# Editing a minibinder against a Burkholderia Fis family regulator

The target is a Fis family transcriptional regulator from Burkholderia, possibly a single domain of it.

Target sequence: MKPRTKPTSHRSKKPLSKDMLLPLTAAVARKKALEHHLALASLQNGNGTPDALSKVFQTIYLAYFVHEATVGRHDLDQFRMAEAAVVDCAVAGKKTDIFEIPAAGRAAVEHILLMHDQQLATVPAHVIATAHARLAQFVANEKLSPIAGV

Starting minibinder: MSAFEKLQEEILEAARKSGNPELIKAAEEKVAAFENSGGGDAEIFRLLLFFGLIFSKYADDEEQ

The predicted pose of the binder on its target:
Amino acid sequence: MKPRTKPTSHRSKKPLSKDMLLPLTAAVARKKALEHHLALASLQNGNGTPDALSKVFQTIYLAYFVHEATVGRHDLDQFRMAEAAVVDCAVAGKKTDIFEIPAAGRAAVEHILLMHDQQLATVPAHVIATAHARLAQFVANEKLSPIAGV
Amino acid sequence: MSAFEKLQEEILEAARKSGNPELIKAAEEKVAAFENSGGGDAEIFRLLLFFGLIFSKYADDEEQ
């Protein structure tokens, strides 16, 4: 008969309680970062699609929710500029089937994606999970923007 | 076929393939609102965010 009793450890590897206090692994964070940077690149090189635009939209709002949770409602101008650029891209793309981030907003979008790379590498995983939950709640509403002041 | 018509089809196909009745209803409502608006700016925004949400690799259930 094999032993059934195991000592309980406070440093257990159970996936959702302890691992969620740590940042994502470097491999997971790098994979997520690659996905949104490839999406942005396609919107700058003539290969843009609504799928790529949707990824960049999602990344901007996730970055915003993480920023709000960690820094507060400060320095929101870059988020608003990035959002406006992506909205303009979406509206023009609906009319023309061409999905390119306008030059005037490109730096803001790039800045927010780079900020999200740092967030993925440094914030506890539960902060990222909460940002996803907040985005899901927001999508269920009829509001247009989760960024404060809209 | 336009890129947004393709997006609508992708949304409906994936939602129906999921077998989740709440997701199917939500997808049908978003697509119908987009069509009824004639592709208005607000409905473009909502359709794109809905697509990103249901097909995002950031969803918590992808963590193992």

The site is mostly helical, with nonpolar target residues such as P50, F57, Y61 and V139 flanked by charged ones such as D51, K94 and E142. The binder faced it mainly with its third helix. All structures and all judgments of whether binding rose, fell or held were computed, not measured. Each round edited the current lead, initially the starting design.

## Round 1: M1E and L49F

Binder M1 grazed target D97, while L49, in helix 3, packed against target F57, Y61 and V139. With M1E and L49F, the variant was predicted to bind far worse than the current lead.

No reliable pose emerged. Phenylalanine may have been too bulky for the leucine's place, though the terminal edit could also have contributed.

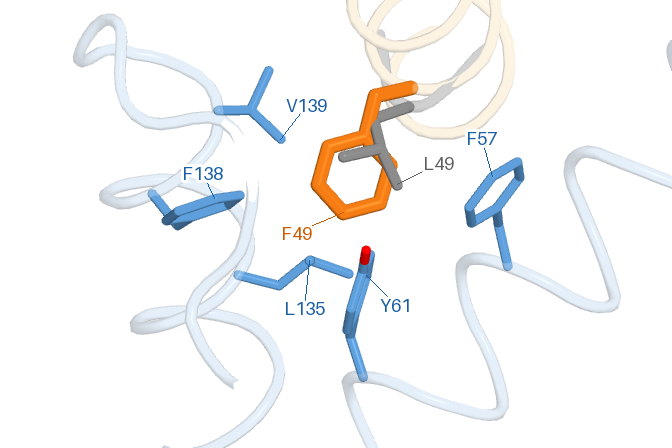
L49F near target F57, Y61 and V139, with the old side chain gray, the new one orange and target residues blue. In every panel, a dashed line is a polar contact in that particular model; the text counts only contacts that most of the models share.

## Round 2: R46L and L49A

Binder R46, in helix 3, lay against target E142 and hydrogen-bonded to its backbone; L49 occupied the nonpolar patch beside target F57. In the predictions, R46L with L49A seemed to hurt binding badly.

The binder found no convincing placement. Leucine's side chain cannot donate a hydrogen bond and alanine fills little space, so either loss could have been responsible.

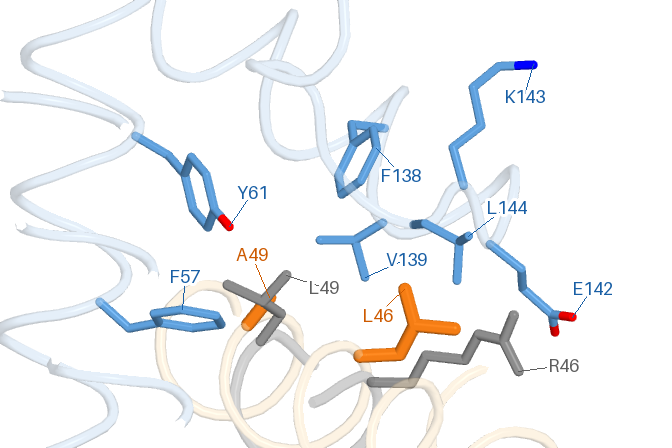
L49A and R46L with target F57, Y61, V139 and E142.

## Round 3: L7F and I44Q

Binder L7, in helix 1, touched target P50, and I44, in helix 3, rested on target A90 and K94. Adding L7F and I44Q was expected to tighten binding, and the variant became the current lead.

F7 reached target D51 and S54 as well as P50. Q44 kept the old packing and hydrogen-bonded to the backbone of A90. Target K94 gained a backbone hydrogen bond from binder G39 and a salt bridge with binder D41, although binder A3 and F4 lost some packing. The broader ring and the new polar bonds may both have helped.

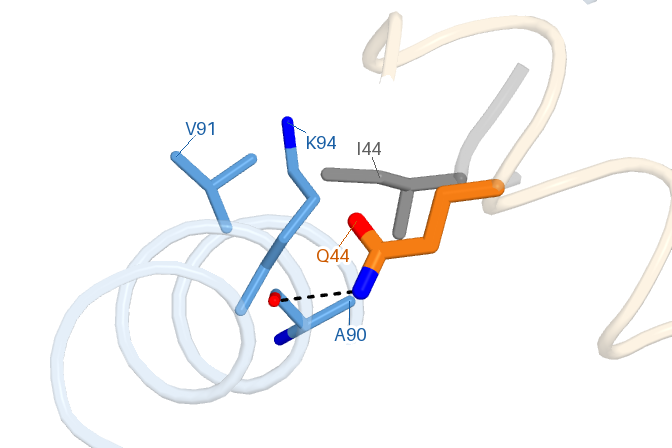
I44Q beside target A90, V91 and K94.

## Round 4: F7K and G39A

Binder F7 covered target P50, D51 and S54, while the backbone of loop residue G39 bonded to target K94. The computed ranking put F7K with G39A far below the current lead.

The binder adopted a different pose. K7 kept P50 and formed a salt bridge with D51, but A39 only brushed target V91 and K95. The new charge pair apparently could not make up for losing the ring, the glycine or both.

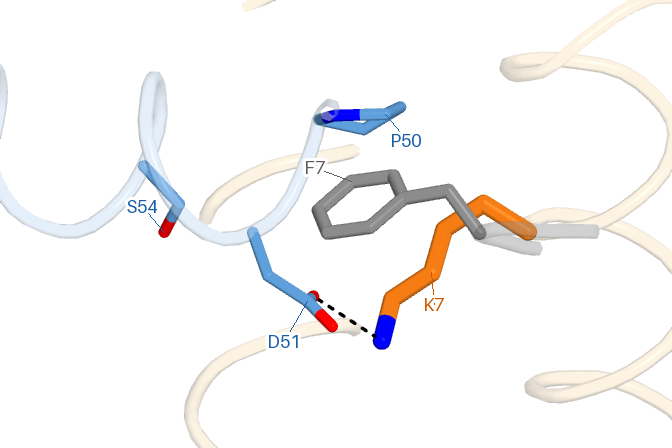
F7K beside target P50, D51 and S54.

## Round 5: F7M, L48D and L53E

Besides F7, this round edited helix 3 of the binder, where L48 packed on target P50, L53, S54 and F57, and the binder's own L53 on target L135, A136 and V139. With F7M, L48D and L53E, the current lead was predicted to remain much the better binder.

The variant had no dependable pose. Carboxylates are costly to bury against nonpolar surfaces, a plausible cause, though the ring at position 7 went too.

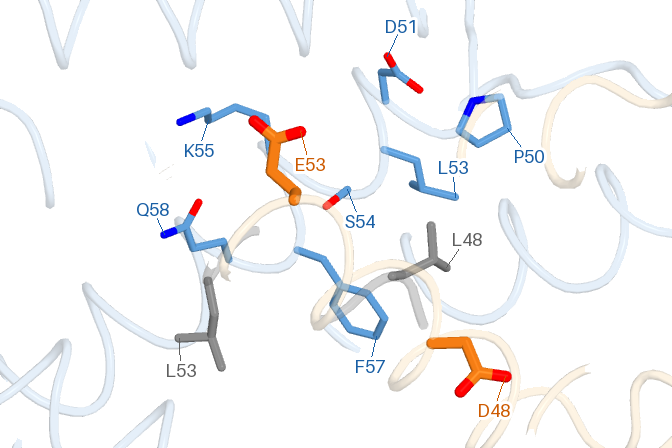
Binder L53E and L48D overlaid on the earlier pose, with target P50, L53, S54 and F57.

## Round 6: L48A and F51H

Binder L48 sat against target P50 and F57, and F51, a turn along helix 3, against target D51. L48A with F51H appeared to reduce predicted binding sharply.

The complex could not be modelled with confidence. Shortening the leucine probably removed central packing, but the histidine's share is unknown.

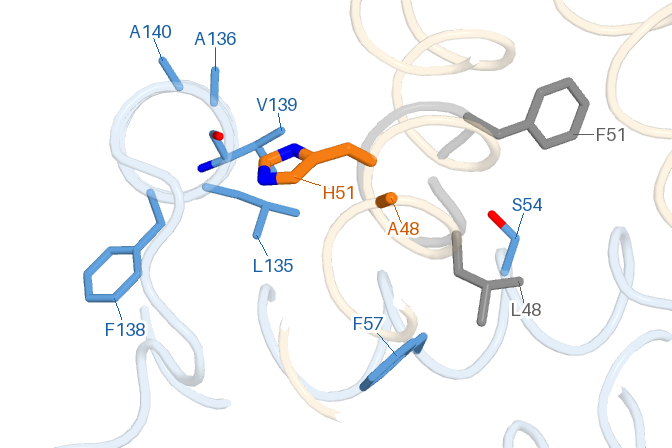
L48A and F51H overlaid on the earlier pose, with target residues including S54 and F57.

## Round 7: D41F and F45V

In helix 3, binder D41 formed a salt bridge with target K94, and F45 packed on target F57. Introducing D41F and F45V was expected to weaken binding.

F41 lay on target V87 and V91, and V45 still reached F57. The salt bridge disappeared, as did links from binder G52 to target Q58 and binder D60 to target K32. Nonpolar contact may have been a poor trade for the charge pair, or valine, which favors helices less, may have suited position 45 poorly.

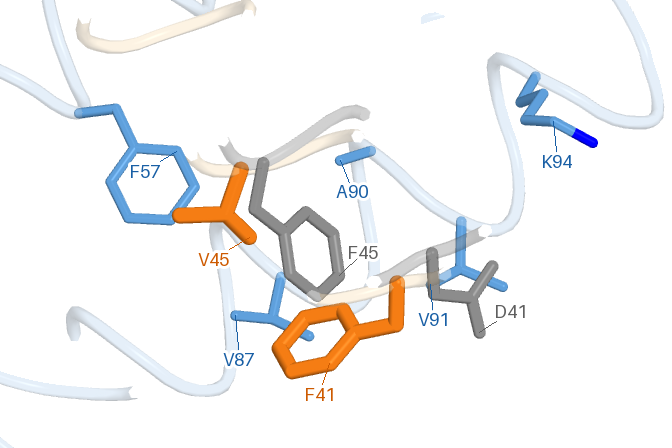
F45V and D41F with target F57, V87, V91 and K94.

## Round 8: K30M, L48I and E63R

Binder K30, in helix 2, skimmed target V139 and E142, and tail residue E63 skimmed target V28; L48 was packed among target P50, L53, S54 and F57. The modelling placed K30M, L48I and E63R together well beneath the current lead.

The pose moved, and none of the new residues held a stable contact. Binder A3 and F4 gained packing, but the polar bonds to target A90 and K94 were lost. Isoleucine branches next to the backbone and may not fit where leucine did, although this was not tested alone.

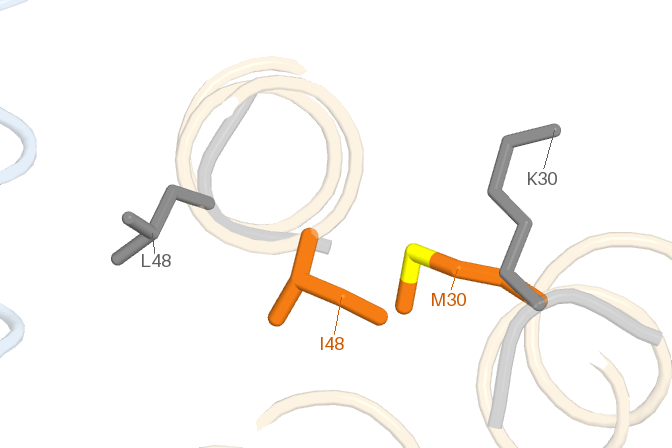
L48I and K30M, with the old binder overlaid on the new pose and no target residue near enough to draw.

## Round 9: S2A and R46L

Binder S2, near the N terminus, hardly met target D97, whereas R46 bonded to the backbone of target E142. Given S2A and R46L, the variant was predicted to fall far short of the current lead.

No trustworthy pose was found. R46L had now appeared in two such variants, suggesting that position 46 needs a hydrogen-bond donor, though it was paired with another edit both times.

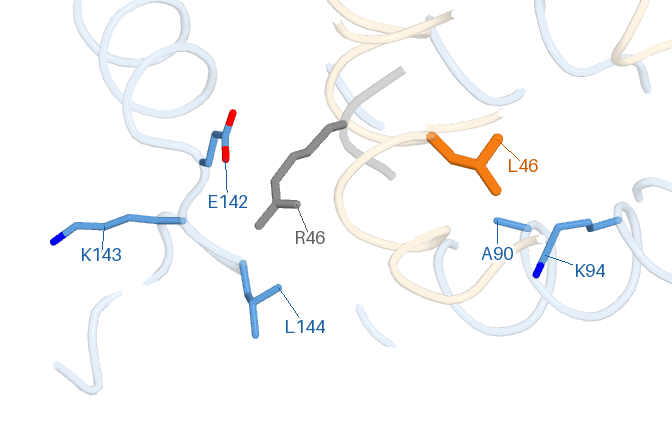
R46L overlaid on the earlier pose, with target E142, K143 and L144.

## Round 10: L53A and F55Q

Binder L53 packed on target L135, A136 and V139, while F55, also in helix 3, only grazed target K55. L53A with F55Q looked roughly neutral for predicted binding, so the lead was unchanged.

A53 just reached V139, Q55 made no lasting contact, and binder L49 lost its packing on V139. The leucine at 53 therefore seemed dispensable despite its contacts.

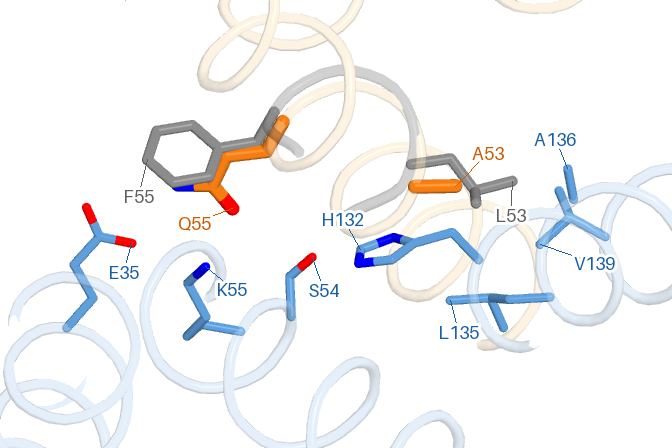
L53A and F55Q with target K55, L135, A136 and V139.

## Round 11: E35Y and G52A

Binder E35, in helix 2, had no regular target contact. G52, in helix 3, hydrogen-bonded through its backbone to target S54 and Q58. Adding E35Y and G52A was expected to strengthen binding, and both were carried forward.

A52 kept the S54 bond and now packed on Q58, while binder D41 gained contact with target V91. Y35 stayed off the target. Alanine may have filled a small gap and steadied the helix, though an indirect effect of the tyrosine remains possible.

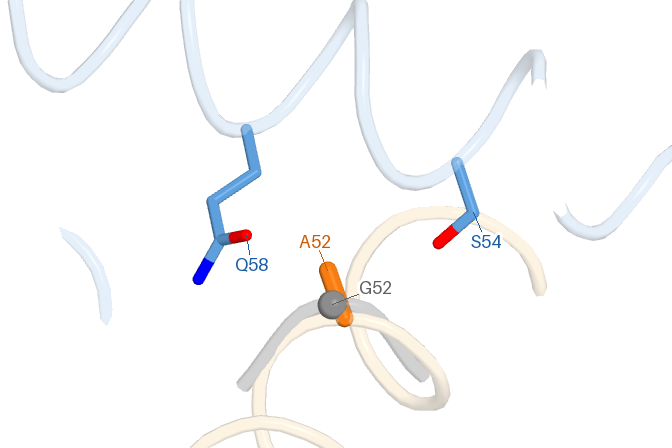
G52A beside target S54 and Q58.

## Round 12: A3K, F45L and R46K

Binder A3, in helix 1, touched target P50 and made a backbone bond to D97. F45 packed on target F57, Y61 and F138, and R46 bonded to target E142. Computation ranked A3K, F45L and R46K together above the current lead, which this variant replaced.

The pose shifted. K3 added hydrogen bonds to the backbones of target G48 and D97 and packed on F99. L45 settled on target F57 and V87. K46 bonded to the backbone of target F138, and binder K30 to that of V139. Flexible lysines seem well suited to reaching these backbone carbonyls, but no single edit could be credited.

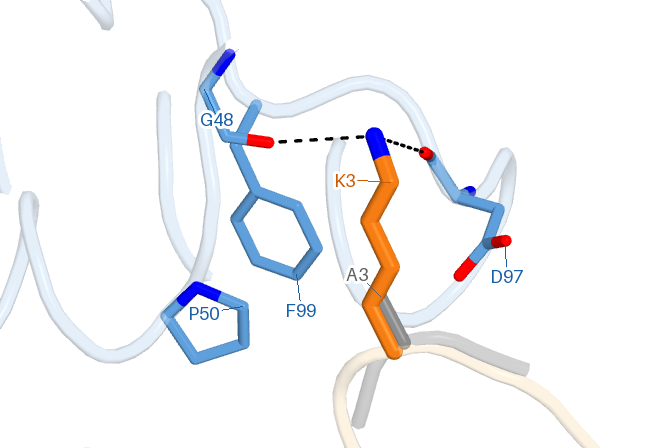
A3K among target G48, P50, D97 and F99.

## Round 13: F7A and K57Q

Binder F7 spanned target P50, D51 and S54, and loop residue K57 barely reached target K32. With F7A and K57Q, the current lead was predicted to stay ahead.

A7 retained only P50, and Q57 had no consistent partner. As the pose moved, binder L48 lost its packing on target S54, while K46 gained a bond to target N141. Losing the ring's broad surface was the likelier cause.

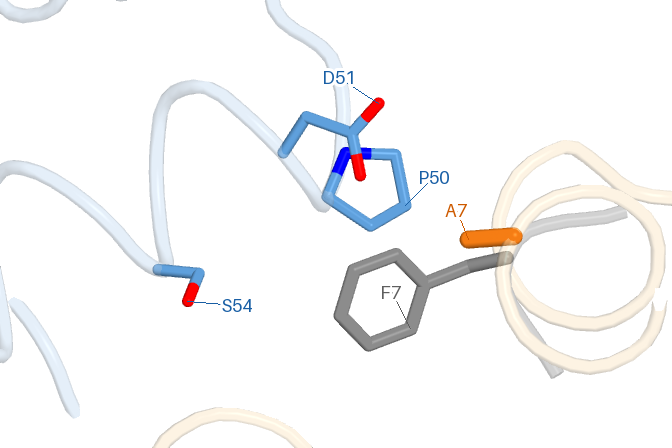
F7A beside target P50, D51 and S54.

## Round 14: F50Y and A52I

In helix 3, binder F50 rested on target V139, while A52 bonded to target S54 and touched Q58. F50Y with A52I seemed severely damaging to predicted binding.

Y50 still met V139, but I52 packed on S54 without the hydrogen bond. The pose changed, taking binder F7 off target S54 and breaking binder K30's bond to V139. Isoleucine may have been too large for a space that accepted glycine and alanine; the tyrosine's role was unresolved.

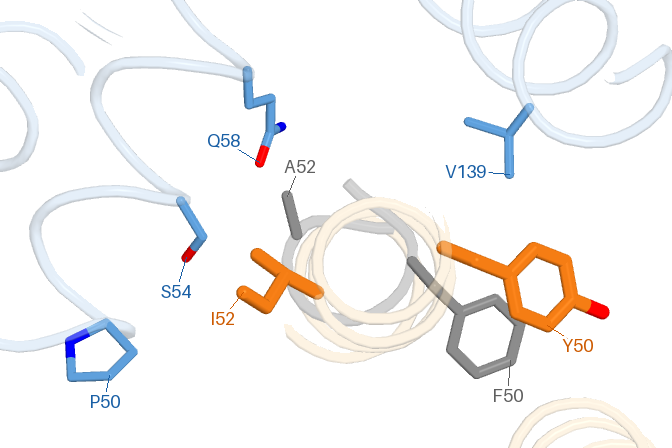
A52I and F50Y with target P50, S54, Q58 and V139.

## Round 15: S2T and A42K

Binder S2 lightly touched target D97, and A42, in helix 3, had no steady partner. Adding S2T and A42K was expected to leave binding about the same, and neither was kept.

T2 remained marginal. K42 formed a salt bridge with target E142 and packed on L144, and binder K46 bonded to target N141. A salt bridge at an interface's edge competes with water, which may explain the lack of gain.

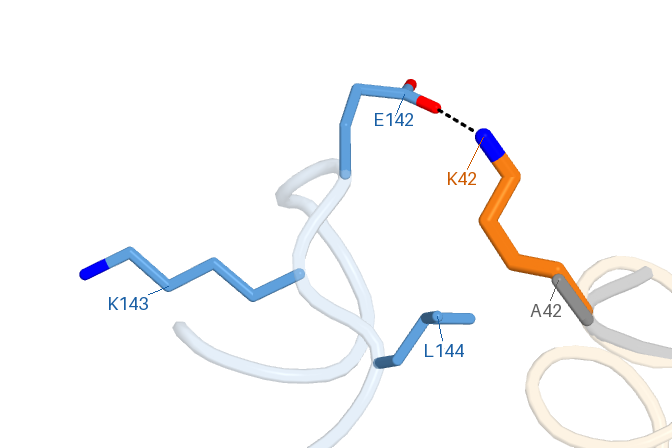
A42K beside target E142, K143 and L144.

## Round 16: A42K and S56E

Binder A42 had no stable target contact, while S56, just beyond helix 3, hydrogen-bonded to target Q58. The prediction put A42K with S56E about level with the current lead, which stayed in place.

K42 again paired with target E142. E56 formed salt bridges with target K32 and K55 and packed on H132. The added contacts did not explain the flat result, though the cost of shedding water may have offset them.

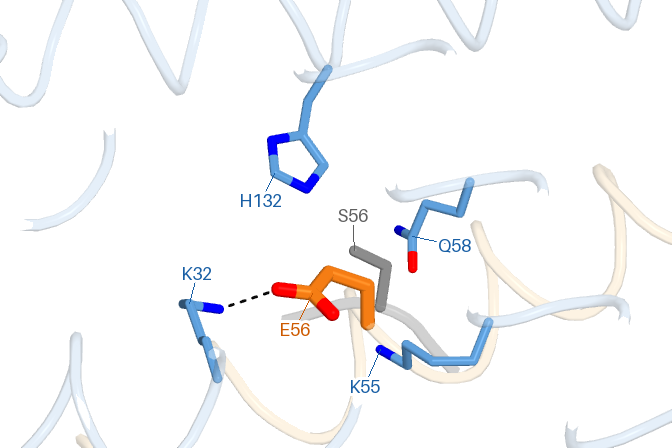
S56E among target K32, K55, Q58 and H132.

## The resulting design

The best design came from round 12 and carried A3K, L7F, E35Y, I44Q, F45L, R46K and G52A. It was predicted to bind far better than the start, with a confidently modelled interface.

Final sequence: MSKFEKFQEEILEAARKSGNPELIKAAEEKVAAFYNSGGGDAEQLKLLLFFALIFSKYADDEEQ

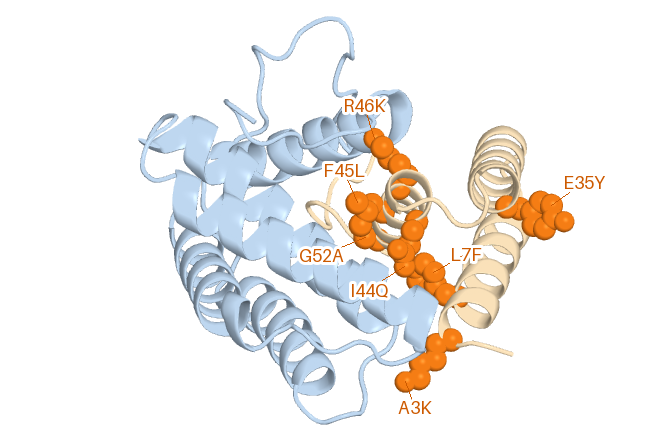
The whole final complex, with the target pale blue, the binder pale orange and side chains that differ from the start as orange spheres.

## What this target wants from a binder

The predictions favor a nonpolar core on helix 3, with binder leucines 45, 48 and 49 around target F57. They favor a broad aromatic side chain at binder position 7, over target P50, and a small residue at 52, beside target S54.

Around that core, they favor side chains that hydrogen-bond to the target's backbone: binder K3, K30, Q44 and a basic residue at 46. Binder G39 and D41 are worth keeping for their bonds to target K94.

The predictions argue against replacing L48 or L49, putting leucine at 46, enlarging 52 beyond alanine or placing acids against nonpolar patches. Binder 53 tolerated alanine, and extra salt bridges from 42 and 56 brought no predicted gain. Because the edits always came in groups, each preference remains an inference.